Designing a minibinder for a halobacterial CBS domain-containing protein

The surface this binder covers runs across several helices and loops, mixing hydrophobic side chains with threonines, histidines and a few charged groups. It belongs to our target, a CBS domain-containing protein from Halobacteria. Every structure and outcome here is computed, not measured.

Target sequence: MMDIFVARLMSSDVRTVSPDTLVENAAQIMLEHDIGSVVVVDEENQLVGILTTTDFVKIVAEQKPKDQTPVSKYMSTNCITASAQDSIEDVAHSMIEHGFHHMPVVNDEEGVIGMITTTDLTAYLSDSSSVSISN

The starting binder, 78 residues in two helices: SRSEYIKFLLKFLQLMAEGYRKIKRFVRRLMKKDKVSKEDYKEIKEILKEMAEMKEEQKKFAEEFRKERERRRRRRRF

Predicted starting complex, target first:
Amino acid sequence: MMDIFVARLMSSDVRTVSPDTLVENAAQIMLEHDIGSVVVVDEENQLVGILTTTDFVKIVAEQKPKDQTPVSKYMSTNCITASAQDSIEDVAHSMIEHGFHHMPVVNDEEGVIGMITTTDLTAYLSDSSSVSISN
Amino acid sequence: SRSEYIKFLLKFLQLMAEGYRKIKRFVRRLMKKDKVSKEDYKEIKEILKEMAEMKEEQKKFAEEFRKERERRRRRRRF
Repeated sequence: MMDIFVARLMSSDVRTVSPDTLVENAAQIMLEHDIGSVVVVDEENQLVGILTTTDFVKIVAEQKPKDQTPVSKYMSTNCITASAQDSIEDVAHSMIEHGFHHMPVVNDEEGVIGMITTTDLTAYLSDSSSVSISN
Repeated sequence: SRSEYIKFLLKFLQLMAEGYRKIKRFVRRLMKKDKVSKEDYKEIKEILKEMAEMKEEQKKFAEEFRKERERRRRRRRF
């Protein structure tokens, strides 16, 4: 029914870092922009991984020095991605099925072109209908 | 109906977002601190336990979604 595509809801101003970026620098980016993840890319803007807020829980728990630890040590490399032409219903299903809150949006030519989140989807769907907490 | 399926999706997305928002808020508080206290480490251990429980609950929801999606495909196959 709703043929709304990722391109319509995604953020094109995605924040990227290199694998060698230190965790404290990634944290600063996340704080400054009020975001829950940064995407890790290579020199050609191709997806290498994603570092999320939950990764910082582990970093602090393991007492790693944030000013000496590269993001590559803690980033997730087994990423599920979306294309700009995917439907938002398929993306929602994928997020629920795999438990992901962030999906990088990629294409073959440009690499990482955006990000779509559970917050993006819930905000959109809430605007089009009245929503109640589960029965 | 399609409306009921969308409400079902939204319900689980909201639960996921709410759980994640709580963890995000806690982590942001820690990122702003110069030093992490012993009380903070106790809270971190509790959050890690809560994250593991949420992951198990999410797996159960994912299975329910897979089963529901399969039922709908069987009933509406062309």

Each trial alters the running best, and its changes carry forward only if predicted binding improves. Replaced residues are always the binder's, and the residues they touch are the target's.

What happens with phenylalanine in place of Leu9 and arginine in place of Lys24? On the first helix, Leu9 grazes Ile96, while Lys24 skims Thr53 and the loop around Ile35. Predicted binding is reduced. No reliable bound arrangement emerges, so contacts cannot tell us why.

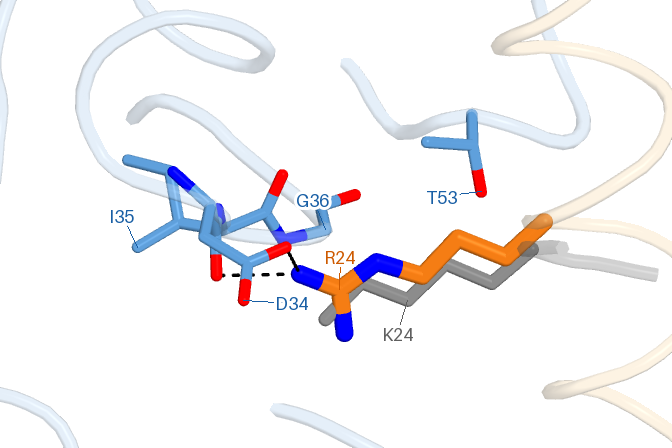
Arginine (orange) in place of Lys24 (gray), with target Asp34, Ile35, Gly36 and Thr53 (blue). Here and below, any dashes link polar atoms that lie close in one sampled model; the text counts only contacts that most of the models share.

What about aspartate in place of Lys24, with phenylalanine in place of Leu10, which rests on Thr122 and Leu125? The pair is predicted to be helpful and is kept. Phe10 retains Leu125, and Asp24 hydrogen bonds to Thr53. A short acceptor may suit that hydroxyl better than a long, positive side chain, though neither change is tested alone.

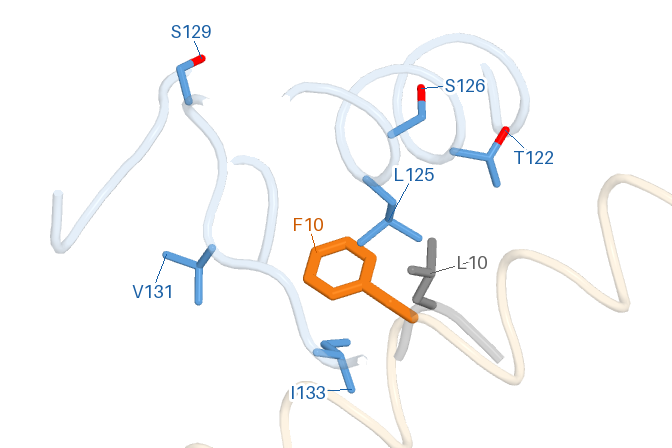
Phenylalanine in place of Leu10, with target Thr122, Leu125 and Ser126.

Suppose we put alanine in place of Val27 and lysine in place of Arg28? Val27 touches Thr53. Arg28 contacts Leu31, forms a salt bridge with Asp34 and hydrogen bonds to the backbones of Met30 and Ile35. Predicted binding is greatly improved, and both stay. Of those contacts only the Met30 bond goes, while binder Phe26 and Leu30 gain Val57 and Val60. Smaller side chains perhaps let the helix settle closer.

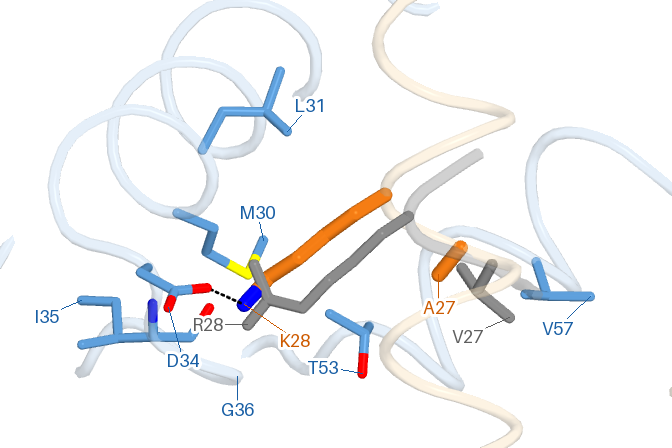
Lysine in place of Arg28 and alanine in place of Val27, with target Leu31, Asp34 and Thr53.

What follows from glutamine in place of Leu13 and leucine in place of Arg66? Leu13 nestles among Ala92, Ile96 and Leu121; Arg66, on the second helix, has no regular partner. This trial is predicted to be harmful. Gln13 trades that packing for a hydrogen bond to Ala92's backbone, probably poor payment for burying a polar group.

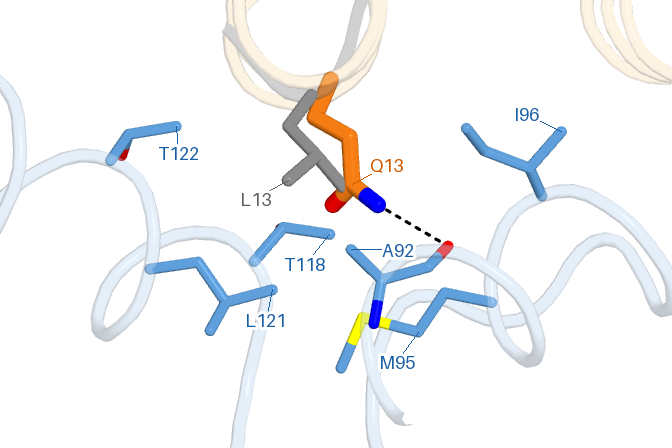
Glutamine in place of Leu13, with target Ala92, Ile96 and Leu121.

How does the binder fare with tyrosine in place of each of Phe12, Val36 and Gln58, and leucine in place of Phe65? Phe12 touches Ile96, loop residue Val36 touches Val60, and Phe65 touches His93, while Gln58 bonds to the backbones of Ile96 and Glu97. Predicted binding is improved, giving a new running best. Tyr12 and Tyr36 keep the old packing, Tyr36 hydrogen bonds to Lys66, and Leu65 adds Ile96. Together these gains may outweigh the bonds lost at position 58.

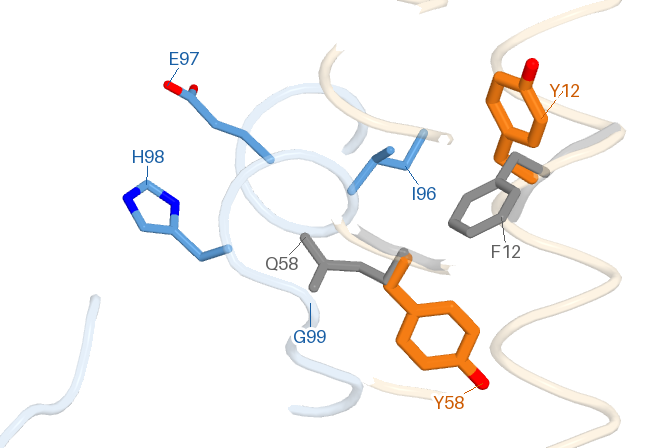
Tyrosines in place of Gln58 and Phe12, with target Ile96, Glu97 and Gly99.

What of lysine in place of Leu13, serine in place of Ala17, histidine in place of Ala27 and tyrosine in place of Lys33? Leu13 fills its hydrophobic pocket, the alanines touch Thr118 and Thr53, and Lys33's backbone bonds to Lys66. Predicted binding is sharply reduced. The binder shifts, Lys13 turns toward Thr119, Ser17 loses contact, and His27 reaches Met30 and Phe56. Charge at the pocket and bulk at position 27 are plausible causes.

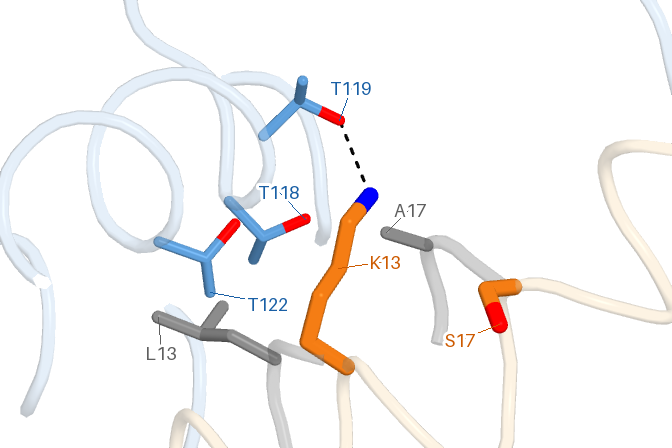
Lysine in place of Leu13 and serine in place of Ala17, the old binder overlaid on the new pose, with target Thr118, Thr119 and Thr122.

And phenylalanine in place of Leu13, with tyrosine in place of Arg2, arginine in place of Met31 and asparagine in place of binder Asp34? Arg2 pairs with Glu89, Met31 covers a patch including Met30, Leu31, Thr53 and Phe56, and Asp34 brushes Lys66. The set is predicted to be very harmful. Phe13 touches more residues, but the Glu89 salt bridge disappears and Arg31 loses Met30 and Thr53. Crowding, or charge on a greasy patch, could be responsible.

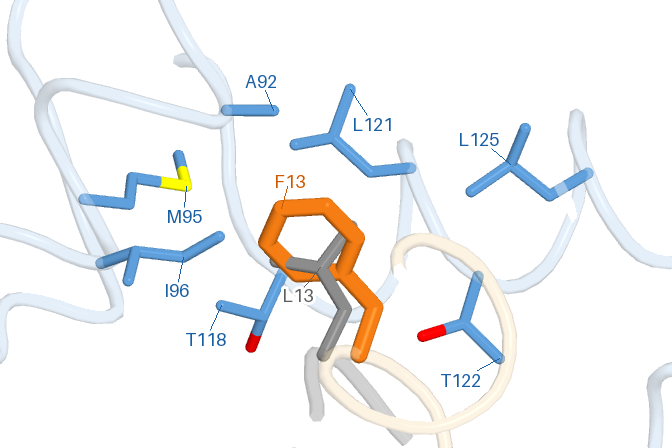
Phenylalanine in place of Leu13, with target Met95, Ile96 and Leu121.

What would you expect of alanine in place of Ile44 and lysine in place of Arg69? On the second helix, Ile44 lies against Val60 and Ala61, and Arg69 against His93. Predicted binding is essentially unchanged. Ala44 keeps both partners and Lys69 only grazes His93, suggesting neither original side chain is essential.

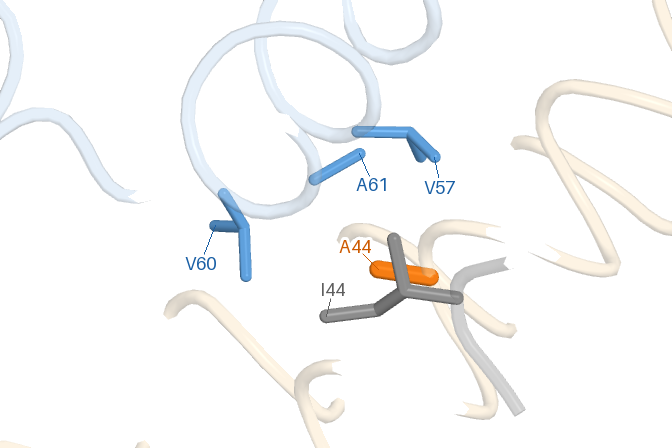
Alanine in place of Ile44, with target Val57, Val60 and Ala61.

How about glutamate in place of Ser3, isoleucine in place of Leu9, leucine in place of Phe10 and asparagine in place of Tyr20? Ser3 is unengaged, Leu9 touches Ala92 and His93, and Phe10 touches Leu125 and Ser126. Tyr20 hydrogen bonds to Gly36 and Thr53 and leans on His101 and His102. The combination is predicted to be harmless, without clear gain. Asn20 keeps only His101, but new contacts, Glu3 with Ile133 and Ile9 with Ile96, may compensate.

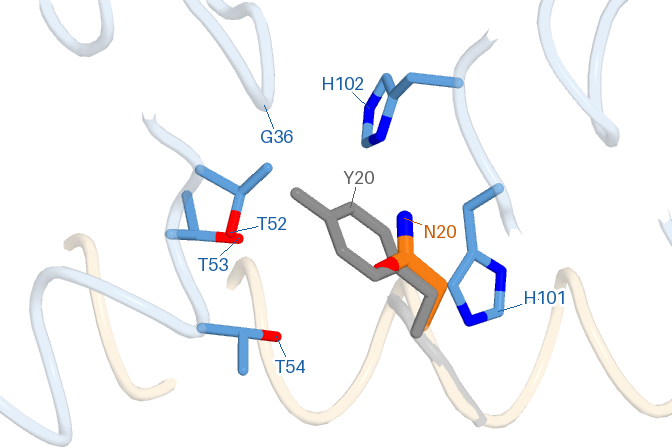
Asparagine in place of Tyr20, with target Gly36, Thr53 and His101.

What comes of methionine in place of Gln14, which skims Thr122, and arginine in place of Lys32, which rests on Leu31? Predicted binding is about unchanged. Arg32 retains Leu31 and Met14 settles onto Thr122, a contact that apparently adds little.

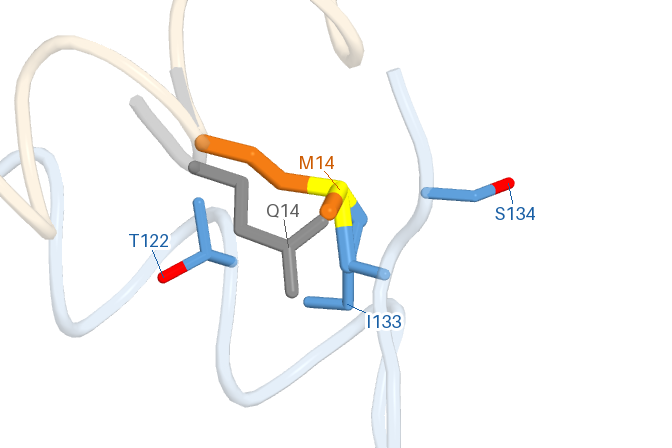
Methionine in place of Gln14, with target Thr122, Ile133 and Ser134.

What if we put lysine in place of Leu30 and tyrosine in place of Phe61? Leu30 sits against Phe56 and Val60, while Phe61 hardly reaches Ile96. Predicted binding is greatly reduced. Neither replacement holds a contact, and losing the leucine's hydrophobic packing seems the likelier cause.

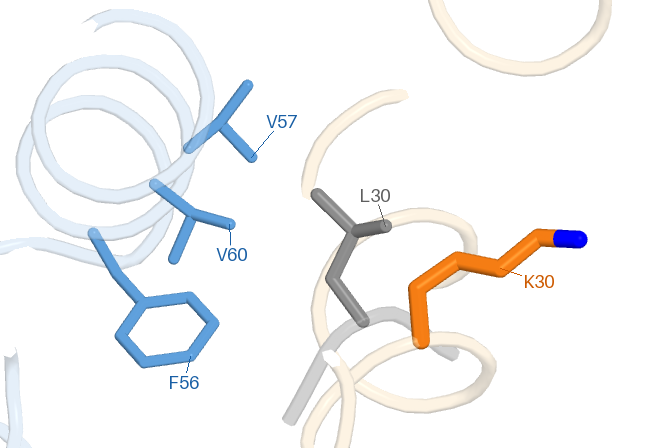
Lysine in place of Leu30, with target Phe56, Val57 and Val60.

How does methionine in place of Gln14 do alongside lysine in place of Ala17, which touches Thr118? This pairing is predicted to be harmless. Met14 again meets Thr122, and Lys17 merely brushes the nearby threonines, perhaps bending its charge toward water.

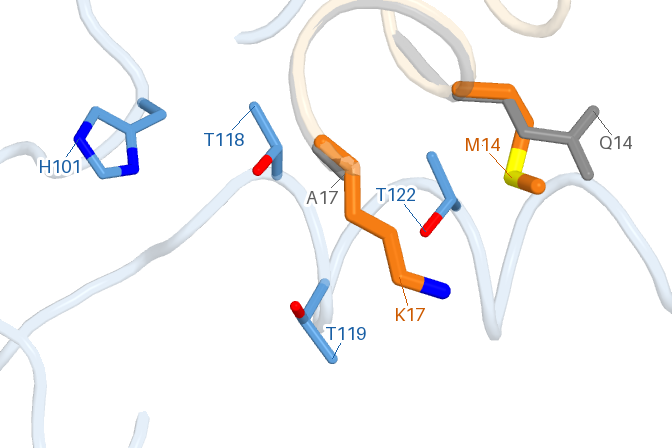
Lysine in place of Ala17 and methionine in place of Gln14, with target Thr118, Thr119 and Thr122.

And leucine in place of Lys33, bonded to Lys66, with alanine in place of binder Arg66, which now grazes Glu97? Predicted binding is practically unchanged. Ala66 has no partner, and the Lys66 bond survives, presumably because it uses the binder's backbone.

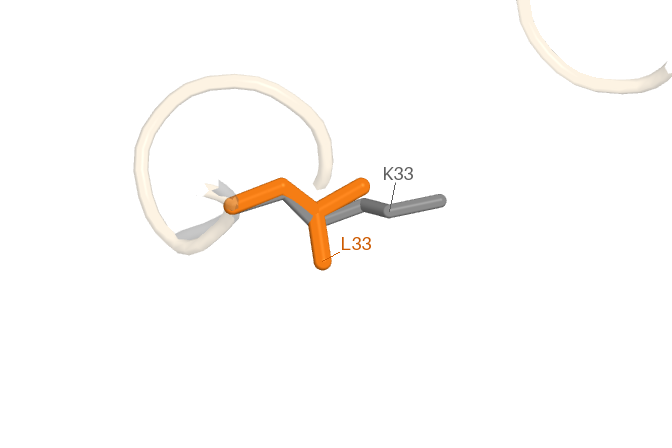
Leucine in place of Lys33, with no target residue near enough to draw.

Where do asparagine in place of Leu9 and tyrosine in place of Leu30 lead? The first leucine covers Ala92 and His93, the second Phe56 and Val60. Together the changes are predicted to be harmful. Asn9 moves to Ile96, and Tyr30 only skims Phe56 and Lys66, so both patches probably lose a well-fitted nonpolar partner.

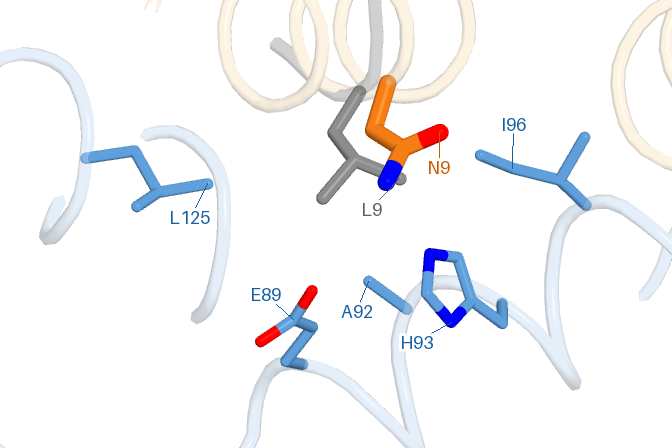
Asparagine in place of Leu9, with target Ala92, His93 and Ile96.

What if asparagine in place of Leu9 comes with threonine in place of Ala27, tryptophan in place of Tyr41 and leucine in place of Ile47? Binder Ala27 touches Thr53, Tyr41 touches Val60 and Gln63, and Ile47 grazes Val57. Here predicted binding is reduced. Trp41 keeps its partners and Thr27 and Leu47 engage Val57, but binder Phe26 loses Val57 and Leu30 loses Phe56. Extra bulk at position 27 may lift its neighbours away.

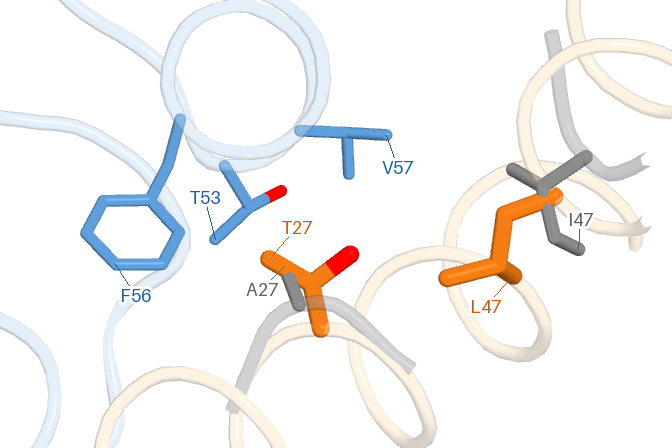
Threonine in place of Ala27 and leucine in place of Ile47, with target Thr53, Phe56 and Val57.

What about valine in place of Ile23, lightly touching Thr54 and Val57, and methionine in place of Phe61, lightly touching Ile96? The trial is predicted to be harmless. Val23 rests on Thr54 and Met61 still grazes Ile96, suggesting both positions have some latitude.

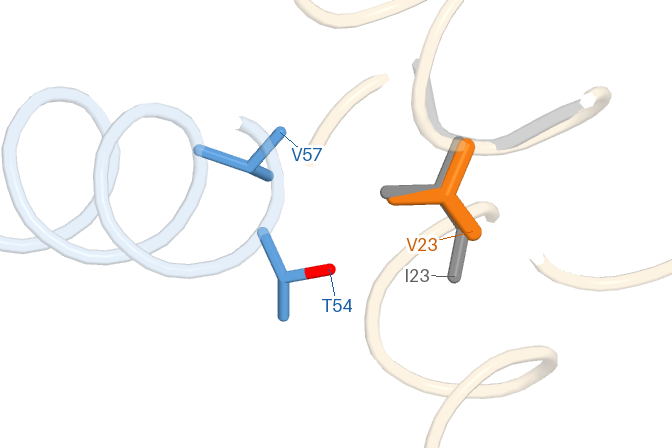
Valine in place of Ile23, with target Thr54 and Val57.

What results from tyrosine in place of Leu9, valine in place of Leu13, glutamate in place of Tyr36 and tryptophan in place of Ile44? Both leucines touch Ala92, the other two touch Val60, and Tyr36 bonds to Lys66. Predicted binding is strongly reduced. Tyr9 bonds to His93 and Trp44 trades Val60 for Val57, while Val13 loses Ala92 and Met95 and the loop loses its Lys66 bonds. An underfilled pocket and a loosened loop may share the blame.

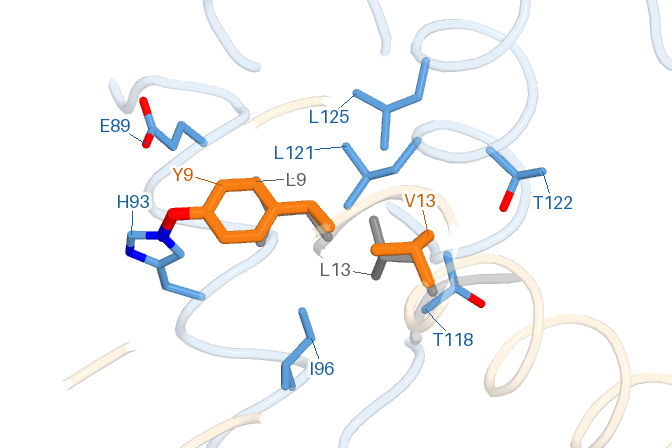
Valine in place of Leu13 and tyrosine in place of Leu9, with target His93, Ile96 and Leu121.

The overall best comes from the fifth trial and carries Phe10, Tyr12, Asp24, Ala27, Lys28, Tyr36, Tyr58 and Leu65. Its predicted binding is greatly improved over the start, with a confidently modelled interface.

Final sequence: SRSEYIKFLFKYLQLMAEGYRKIDRFAKRLMKKDKYSKEDYKEIKEILKEMAEMKEEYKKFAEELRKERERRRRRRRF

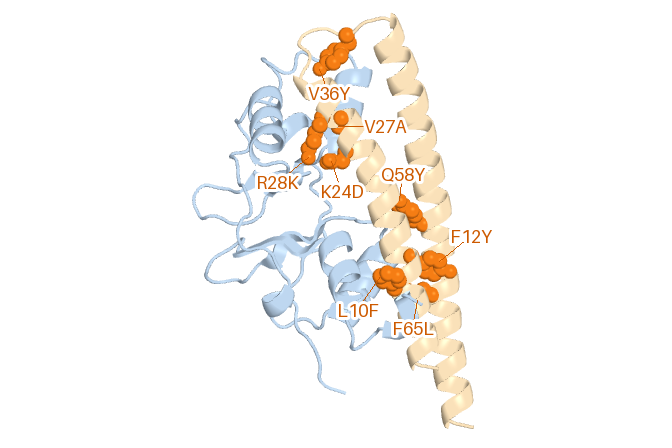
The final complex, target pale blue and binder pale orange, with changed side chains as orange spheres.

So what does this target want? Since changes always come in groups, single positions are judged by inference. The predictions favor fitted hydrophobic side chains on two patches: binder Leu9 and Leu13 around target Ala92, and binder Leu30 and Met31 around target Phe56. Near target Thr53 they favor a short acceptor at position 24 and a small residue at 27, with lysine at 28 pairing with target Asp34. In the loop they favor tyrosine at 36, spanning target Val60 and Lys66. Binder positions 14, 23, 32, 33 and 66 appear tolerant. The predictions discourage charge on either hydrophobic patch, anything bulkier than alanine at 27, and polar, smaller or larger substitutes for Leu13.